# Mutating a nanobody against acylphosphatase

The nanobody covered a surface of acylphosphatase where helices meet the edge of a β-sheet. This patch offered acidic and basic side chains, a histidine and an exposed stretch of strand backbone.

Target sequence: MSDRIRAHVYVSGRVQGVYYRANTRDTARERDIDGWVRNLDDGRVEAVFEGPREAVESMVGWCHTGSPKARVESVDAAYDDPEGVDGFEIRR

Starting nanobody: QLQLVESGGGLVQAGGSMRLSCAASGSISDDVMGWHRQAPGKQRELVAAIYKKYVNYDDSVKGRFTISRDNTKNTVYLQMNSLKVEDTAVYYCARSSVSRSTEVYWGQGTQVTVSS

The predicted pose of the binder on its target:
């Protein structure tokens, strides 16, 4: 686990009101990813993923499709050192 | 610009099987590959996606469809078993990167028609 990484992601498109956050949480938990996901006032979704590199990369990739009803237009991701987030939750 | 070419579609009877292929113009080993479909009068929807060991499927196809990839041939596959009339759609290959600020690249689509 010495190779843990953090991804900080912004998702644009039709991504609110389509169960994007719930699907993100469920998928992240299945992959043992820590972090959080929230809706932004500007209509985007913001997420943080922390964990093993490959698993975190898989979540960044997953964000391009999201939930079944989502219409993702863009995913903007940055990778950084972990900050020690524990568990995965939806935030306000 | 990356190119994706789907093949393998056609007409099949319900209960039958079909395998779709998607050839990429470059290496796919570090990319997310996926299949989407668009039925008449409906929006395009995810069918399956794969990134390294991670796979996910739409609930409507779990247990019937299998996504796989061959990185040496830069090709992704969709094995479709137990086909139903409601699986009739144009199937699109999709590719995205896990790096910063990436776009999704789409193939031209291949028609799958399931007859009863």
């Amino acid at each position: 686990m010495s190779d843990r990484i953090r991804a900080h992601v912004y998702v644009s498109g039709r991504v609110q009101g389509v169960y994007y956050r719930a699907n993100t949480r469920d998928t992240a938990r299945e992959r043992d990813i820590d972090g959080w996901v929230r809706n932004l006032d500007d209509g985007r979704v913001e997420a943080v993923f922390e964990g093993p590199r490959e698993a975190v990369e898989s979540m960044v990739g997953w964000c391009h499709t999201g939930s079944p009803k989502a219409r993702v237009e863009s995913v903007d991701a940055a990778y950084d050192d972990p900050e020690g987030v524990d568990g995965f939750e939806i935030r306000r | 610009q990356l190119q994706l070419v789907e093949s393998g579609g056609g007409l099949v009877q319900a209960g039958g099987s079909m395998r779709l292929s998607c050839a990429a113009s470059g290496s796919i080993s570090d990319d997310v590959m996926g299949w989407h479909r668009q039925a008449p009068g409906k929006q395009r929807e995810l069918v399956a996606a794969i990134y390294k060991k991670y796979v996910n499927y739409d609930d409507s196809v779990k247990g019937r469809f299998t996504i796989s990839r061959d990185n040496t041939k830069n090709t992704v596959y969709l094995q479709m078993n137990s086909l139903k009339v409601e699986d009739t759609a144009v199937y699109y290959c999709a590719r995205s990167s896990v790096s910063r600020s990436t776009e999704v690249y789409w193939g031209q689509g291949t028609q799958v028609t399931v007859s009863s």

All structures and binding effects here were computed and would need confirming by experiment. Numbering is sequential along each chain, not an antibody scheme, and mutated residues always belong to the binder.

## Y54R/V98A

Tyr54 in CDR2 lay against target Arg31, Glu54, Ala55 and Ser58. Val98 in CDR3 touched target Glu57 and hydrogen-bonded through its backbone to target Tyr79. In summary, the prediction was a large setback. No reliable pose emerged; lost packing at either site could have been responsible.

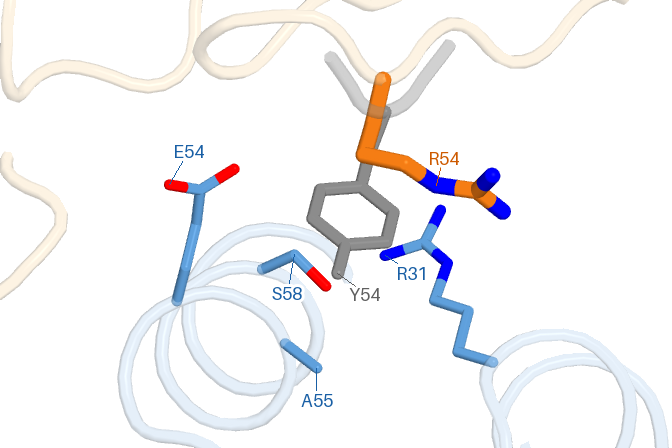
Y54R laid onto the earlier pose, with the old side chain gray, the new one orange, and target Arg31, Glu54, Ala55 and Ser58 blue. Dashes in these pictures mark polar contacts in a single prediction; the text follows the consensus of the predictions, so the two can differ.

## D30N/Y51W/R100G/T102S

Tyr51 in CDR2 hydrogen-bonded to target Glu57 and packed against it and Ser58. In CDR3, Thr102 hydrogen-bonded to target His64 and Arg100 grazed target Ala77; Asp30 in CDR1 had no steady partner. With these mutations, predicted affinity fell sharply. The variant could not be placed reliably, and losing the tyrosine hydroxyl was one possible cause.

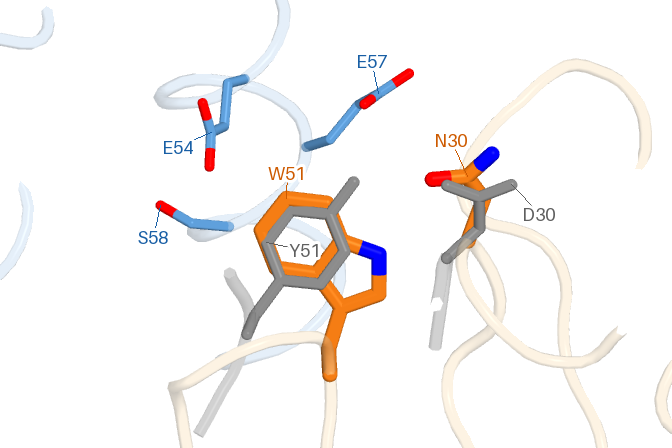
Y51W and D30N with target Glu54, Glu57 and Ser58.

## Y54D/R100H

Tyr54 covered the target's helical patch, while Arg100 only brushed target Ala77. The pair made for a far worse binder in the prediction. No dependable pose was found. Aspartate probably sacrificed the ring's packing while bringing negative charge near target Glu54.

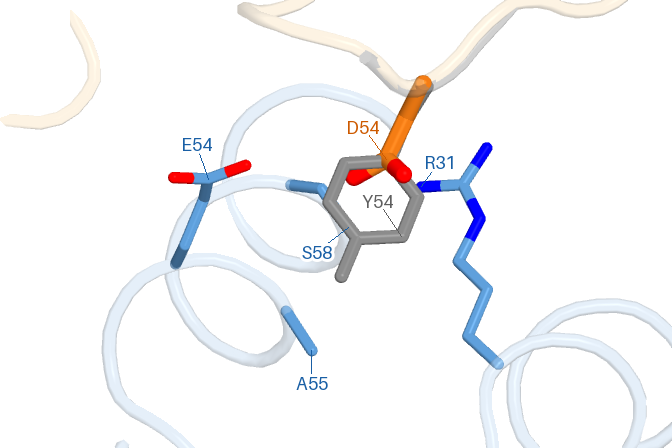
Y54D laid onto the earlier pose, with target Arg31, Glu54, Ala55 and Ser58.

## V104I

Val104 in CDR3 rested against target His64. The computed change in binding was essentially none, and valine stayed. Isoleucine only skimmed the histidine, suggesting that extra bulk had little to offer here.

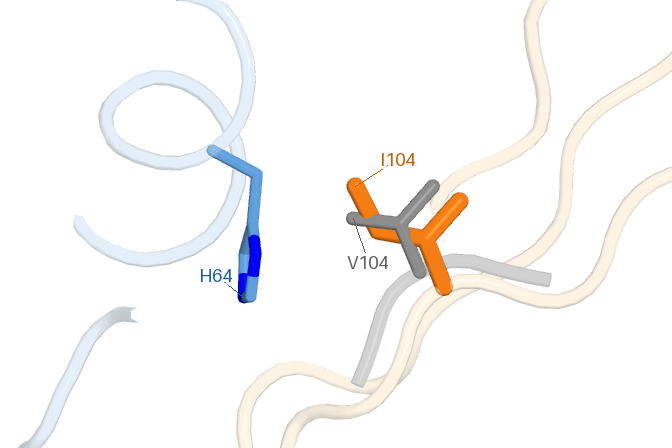
V104I with target His64.

## V98H

Val98 supplied packing against target Glu57 and a backbone bond to target Tyr79. Checked in silico, V98H looked like a major downgrade. Histidine kept both contacts, and binder Lys52 and Arg100 gained salt bridges to target Glu54 and Asp76, respectively. Binder Asp30 came close to target Glu57, so repulsion may have contributed, but the contacts did not clearly explain the loss.

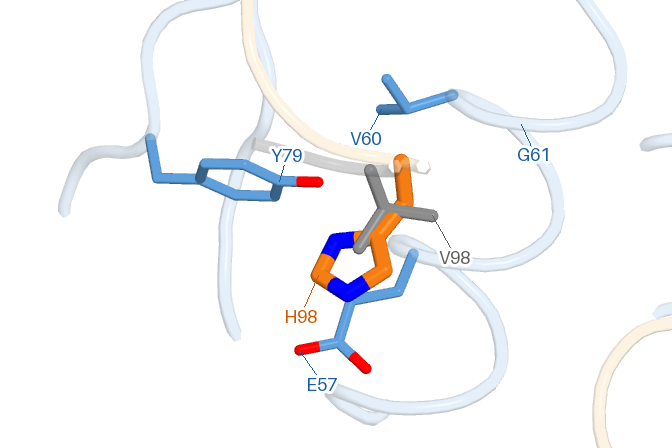
V98H with target Glu57, Val60, Gly61 and Tyr79.

## Y51W/V98I/T102S/V104T

Tyr51 and Val98 both met target Glu57, while Thr102 and Val104 engaged target His64. Compared with the running best, modelled binding was judged far worse. Trp51 kept its packing and Ile98 reached target Val60, but these positions lost their hydrogen bonds to target Glu57 and Tyr79. Ser102 and Thr104 made only glancing contacts. New bonds elsewhere apparently could not compensate.

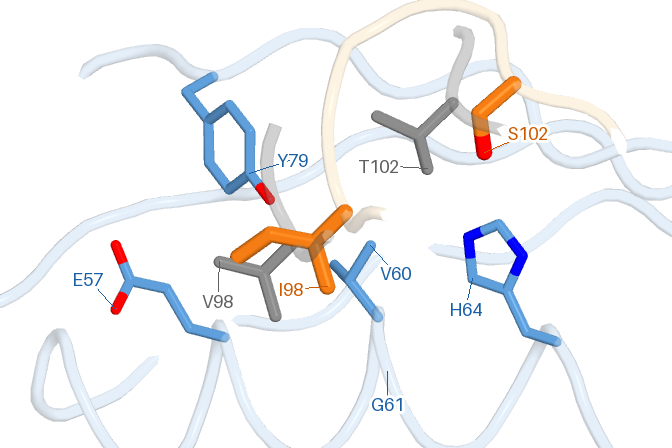
V98I and T102S with target Glu57, Val60, Gly61, His64 and Tyr79.

## S96A/T102S

In CDR3, Ser96 packed against target His64 and Thr102 hydrogen-bonded to it. The predicted result was an improvement, and both mutations entered the running best. Ala96 and Ser102 preserved those contacts, and Ser102 added a backbone-to-backbone hydrogen bond with target Val75. Removing threonine's methyl may have let the loop settle against the strand, although neither mutation was tested alone.

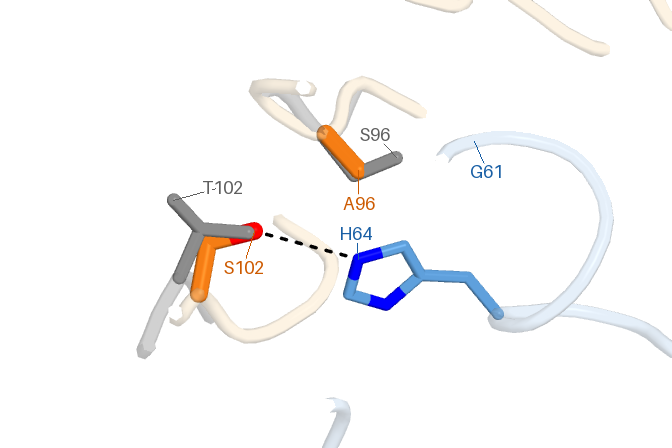
T102S and S96A with target Gly61 and His64.

## K53Y/V55A/N56E/S101K

In CDR2, Lys53 grazed target Glu54, Val55 target Arg31, and Asn56 target Arg31 and Trp62. Ser101 in CDR3 hydrogen-bonded to target Asp76. Where these four mutations were made, expected affinity dropped steeply. No trustworthy pose resulted. Despite its complementary charge, lysine may have been too long to replace serine.

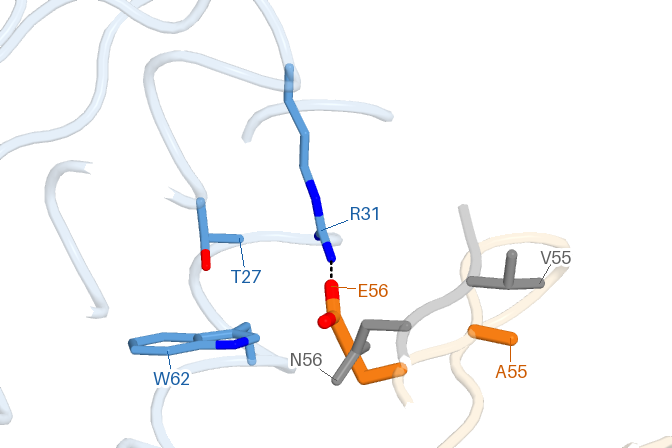
N56E and V55A with target Thr27, Arg31 and Trp62.

## D58E/V98A

Asp58 in CDR2 had no steady contact, whereas Val98 leaned on target Glu57. Against the target, this made for a much poorer predicted binder. Glu58 remained unengaged, and Ala98 kept the backbone bond to target Tyr79 but lost the packing. Alanine was probably too small.

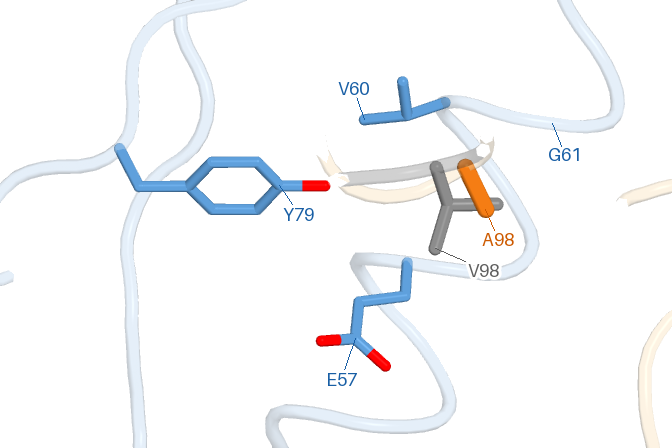
V98A with target Glu57, Val60, Gly61 and Tyr79.

## Y51M/S101G

Tyr51 and Ser101 hydrogen-bonded to target Glu57 and Asp76, respectively. The computed change in binding was a large decrease. Met51 still packed against target Glu57 and Ser58, and Gly101 brushed target Ala77, but both bonds were gone. Packing alone seemed a poor substitute for hydroxyls facing carboxylates.

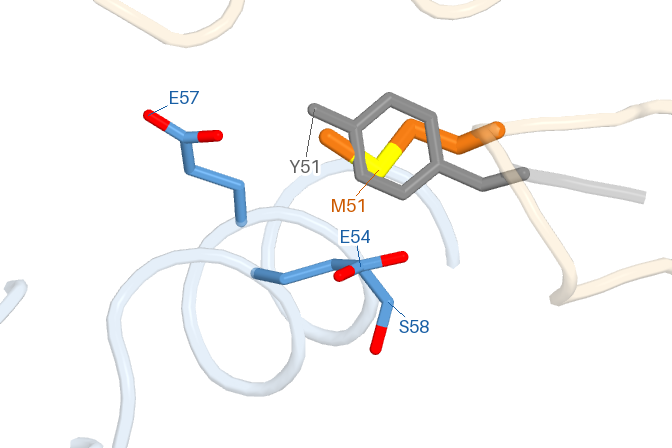
Y51M with target Glu54, Glu57 and Ser58.

## Y51H/E103Y

Tyr51 engaged target Glu57 and Ser58, while Glu103 in CDR3 lightly touched target Glu73. In silico, the pair looked like a severe downgrade. His51 retained only target Ser58, Tyr103 found no steady partner, and binder Tyr54 lost its packing against target Glu54. Histidine was perhaps too short to reach target Glu57.

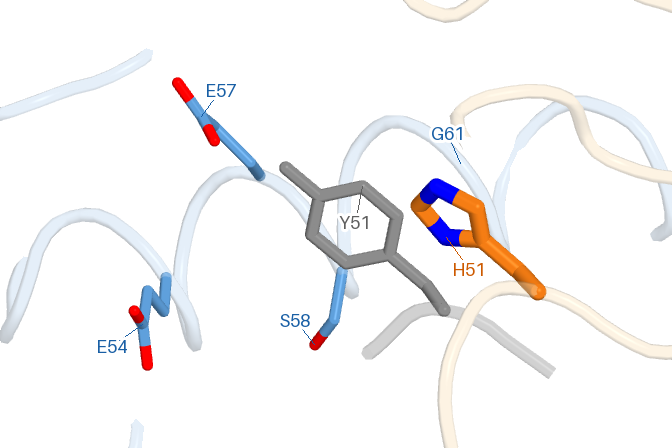
Y51H with target Glu54, Glu57, Ser58 and Gly61.

## Y51N/S101R

Tyr51 and Ser101 offered hydroxyls to target Glu57 and Asp76. Set against the running best, this variant was predicted to bind far worse. Its pose was uncertain. Both replacements can donate hydrogen bonds, so their mismatched lengths were a plausible cause.

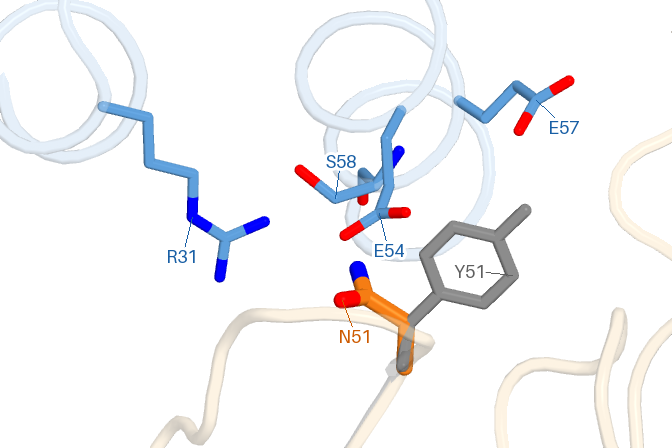
Y51N laid onto the earlier pose, with target Arg31, Glu54, Glu57 and Ser58.

## V55Q/N56M/R100I/E103S

The old contacts were all faint: Val55 and Asn56 near target Arg31, Arg100 near target Ala77, and Glu103 near target Glu73. Overall, the prediction was a large setback. Met56 packed against target Trp62 and Ser103 bonded to the backbone of target Glu73, while Gln55 and Ile100 had no lasting contacts. These changes did not explain the loss.

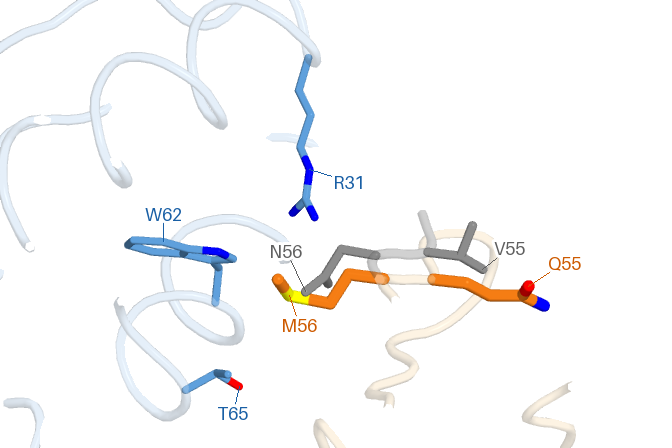
N56M and V55Q with target Arg31, Trp62 and Thr65.

## V32L/Y54I/V55I/S102R

Val32 in CDR1 sat on target Gly61, Tyr54 covered the helical patch, and Val55 grazed target Arg31. Ser102 bonded to target His64 and Val75. With these mutations, modelled affinity plunged. No pose was dependable; losing the aromatic ring or crowding the serine's site could each have hurt.

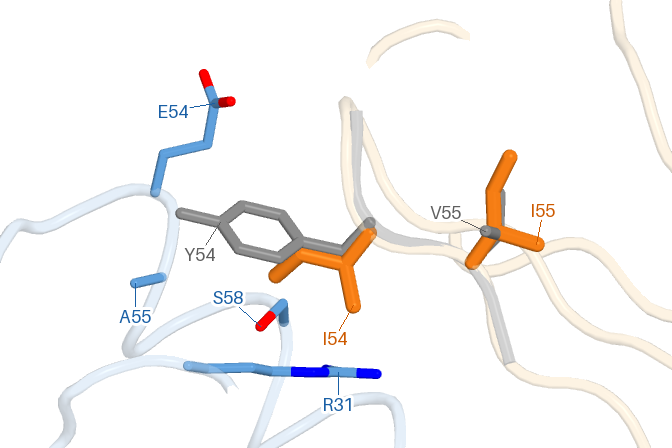
Y54I and V55I laid onto the earlier pose, with target Arg31, Glu54, Ala55 and Ser58.

## E103R

Glu103 lay just within reach of target Glu73, which carried the same charge. E103R made for a better predicted binder and was carried forward. Arginine lightly touched target His64, Glu73 and Ser74. Binder Lys52 formed a salt bridge with target Glu57, while binder Ser101 lost its hydrogen bond to target Asp76. The charge reversal probably suited this acidic strand, even without a salt bridge of its own.

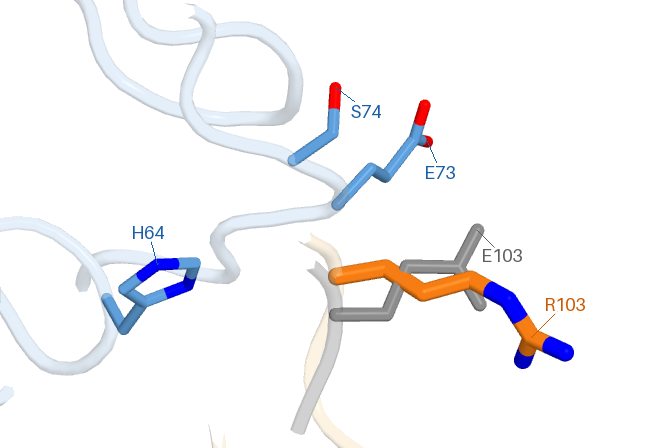
E103R with target His64, Glu73 and Ser74.

## Y54F

Tyr54 spanned target Arg31, Glu54, Ala55 and Ser58. The predicted change in binding was negligible, and tyrosine stayed. Phenylalanine kept the same packing, and binder Lys52 gained a salt bridge to target Glu54. The ring, more than the hydroxyl, appeared to matter here.

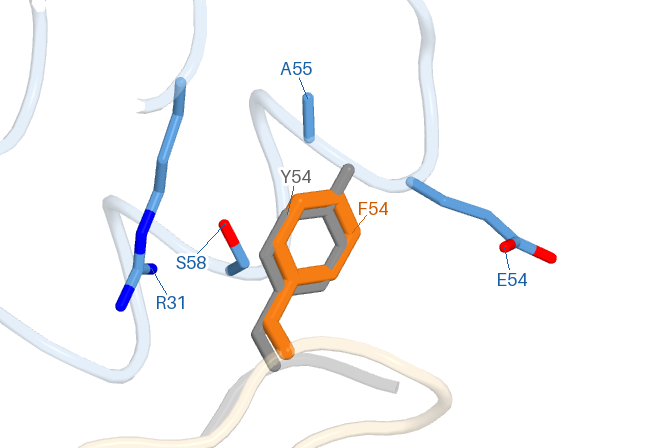
Y54F with target Arg31, Glu54, Ala55 and Ser58.

## V32R/N56D/R100G/S101T

Val32 rested on target Gly61, Asn56 skimmed target Arg31 and Trp62, and Arg100 grazed target Ala77. Ser101 packed against target Asp76 and bonded to the backbone of target Ala77. Checked computationally, the variant looked like an upgrade, and it became the running best.

Arg32 kept the packing and added hydrogen bonds to the target's Gly61 backbone and Thr65. Asp56 formed a salt bridge with target Arg31, Gly100 paired backbones with target Ala77, and Thr101 hydrogen-bonded to target Asp76. Binder Ser97 and Ser102 picked up bonds to target His64, and binder Arg103 to the backbone of target Glu73, although binder Lys52 lost its bridge to target Glu57. Arginine's reach, aspartate's charge and glycine's flexibility may all have helped, but none was isolated.

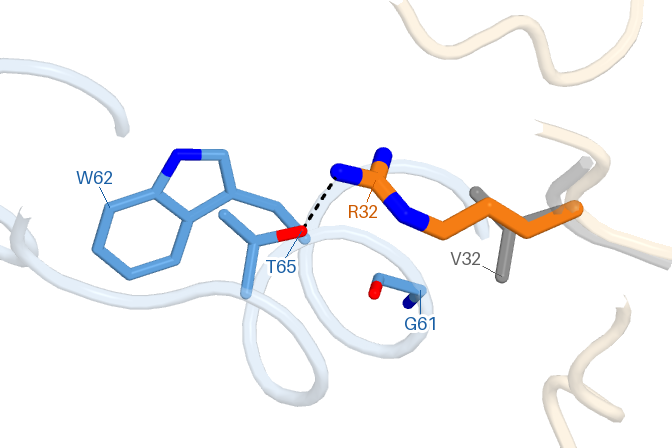
V32R with target Gly61, Trp62 and Thr65.

## The final design

The best design carried V32R/N56D/S96A/R100G/S101T/T102S/E103R. It was predicted to bind far better than the starting nanobody, with a confidently modelled interface.

Final sequence: QLQLVESGGGLVQAGGSMRLSCAASGSISDDRMGWHRQAPGKQRELVAAIYKKYVDYDDSVKGRFTISRDNTKNTVYLQMNSLKVEDTAVYYCARASVSGTSRVYWGQGTQVTVSS

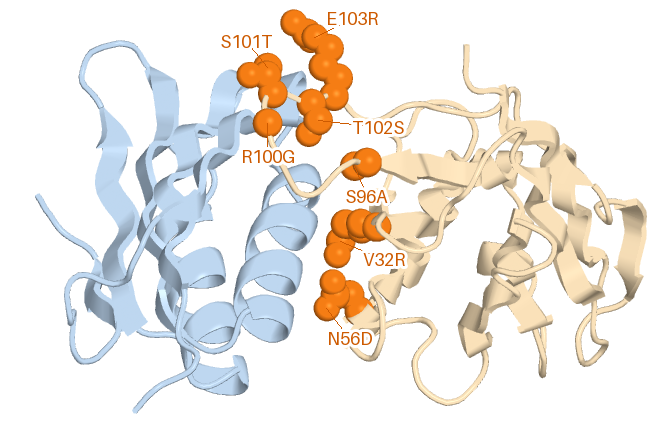
The final complex, with the target pale blue, the binder pale orange and side chains that differ from the start as orange spheres.

## What this target wants

On the helices, the predictions favored a binder with Tyr51 to hydrogen-bond to target Glu57, an aromatic ring at position 54, and a compact valine at 98. Binder Arg32 and Asp56, favored as part of a group, added polar contacts with target Gly61, Thr65 and Arg31.

Along the sheet edge, they favored small CDR3 residues: Gly100 and Ser102 pairing with the target backbone, and a hydroxyl at 101 facing target Asp76. Binder Ala96, Ser97, Ser102 and Val104 gathered around target His64. Arginine in place of glutamate at binder position 103 was the only gain traced to a single mutation.

The predictions argued against replacing binder Tyr51 or Val98, removing the ring at 54, or putting long basic side chains at 101 or 102. Apart from V98H, those warnings came from combined mutations, so the blame on any one position remained an inference.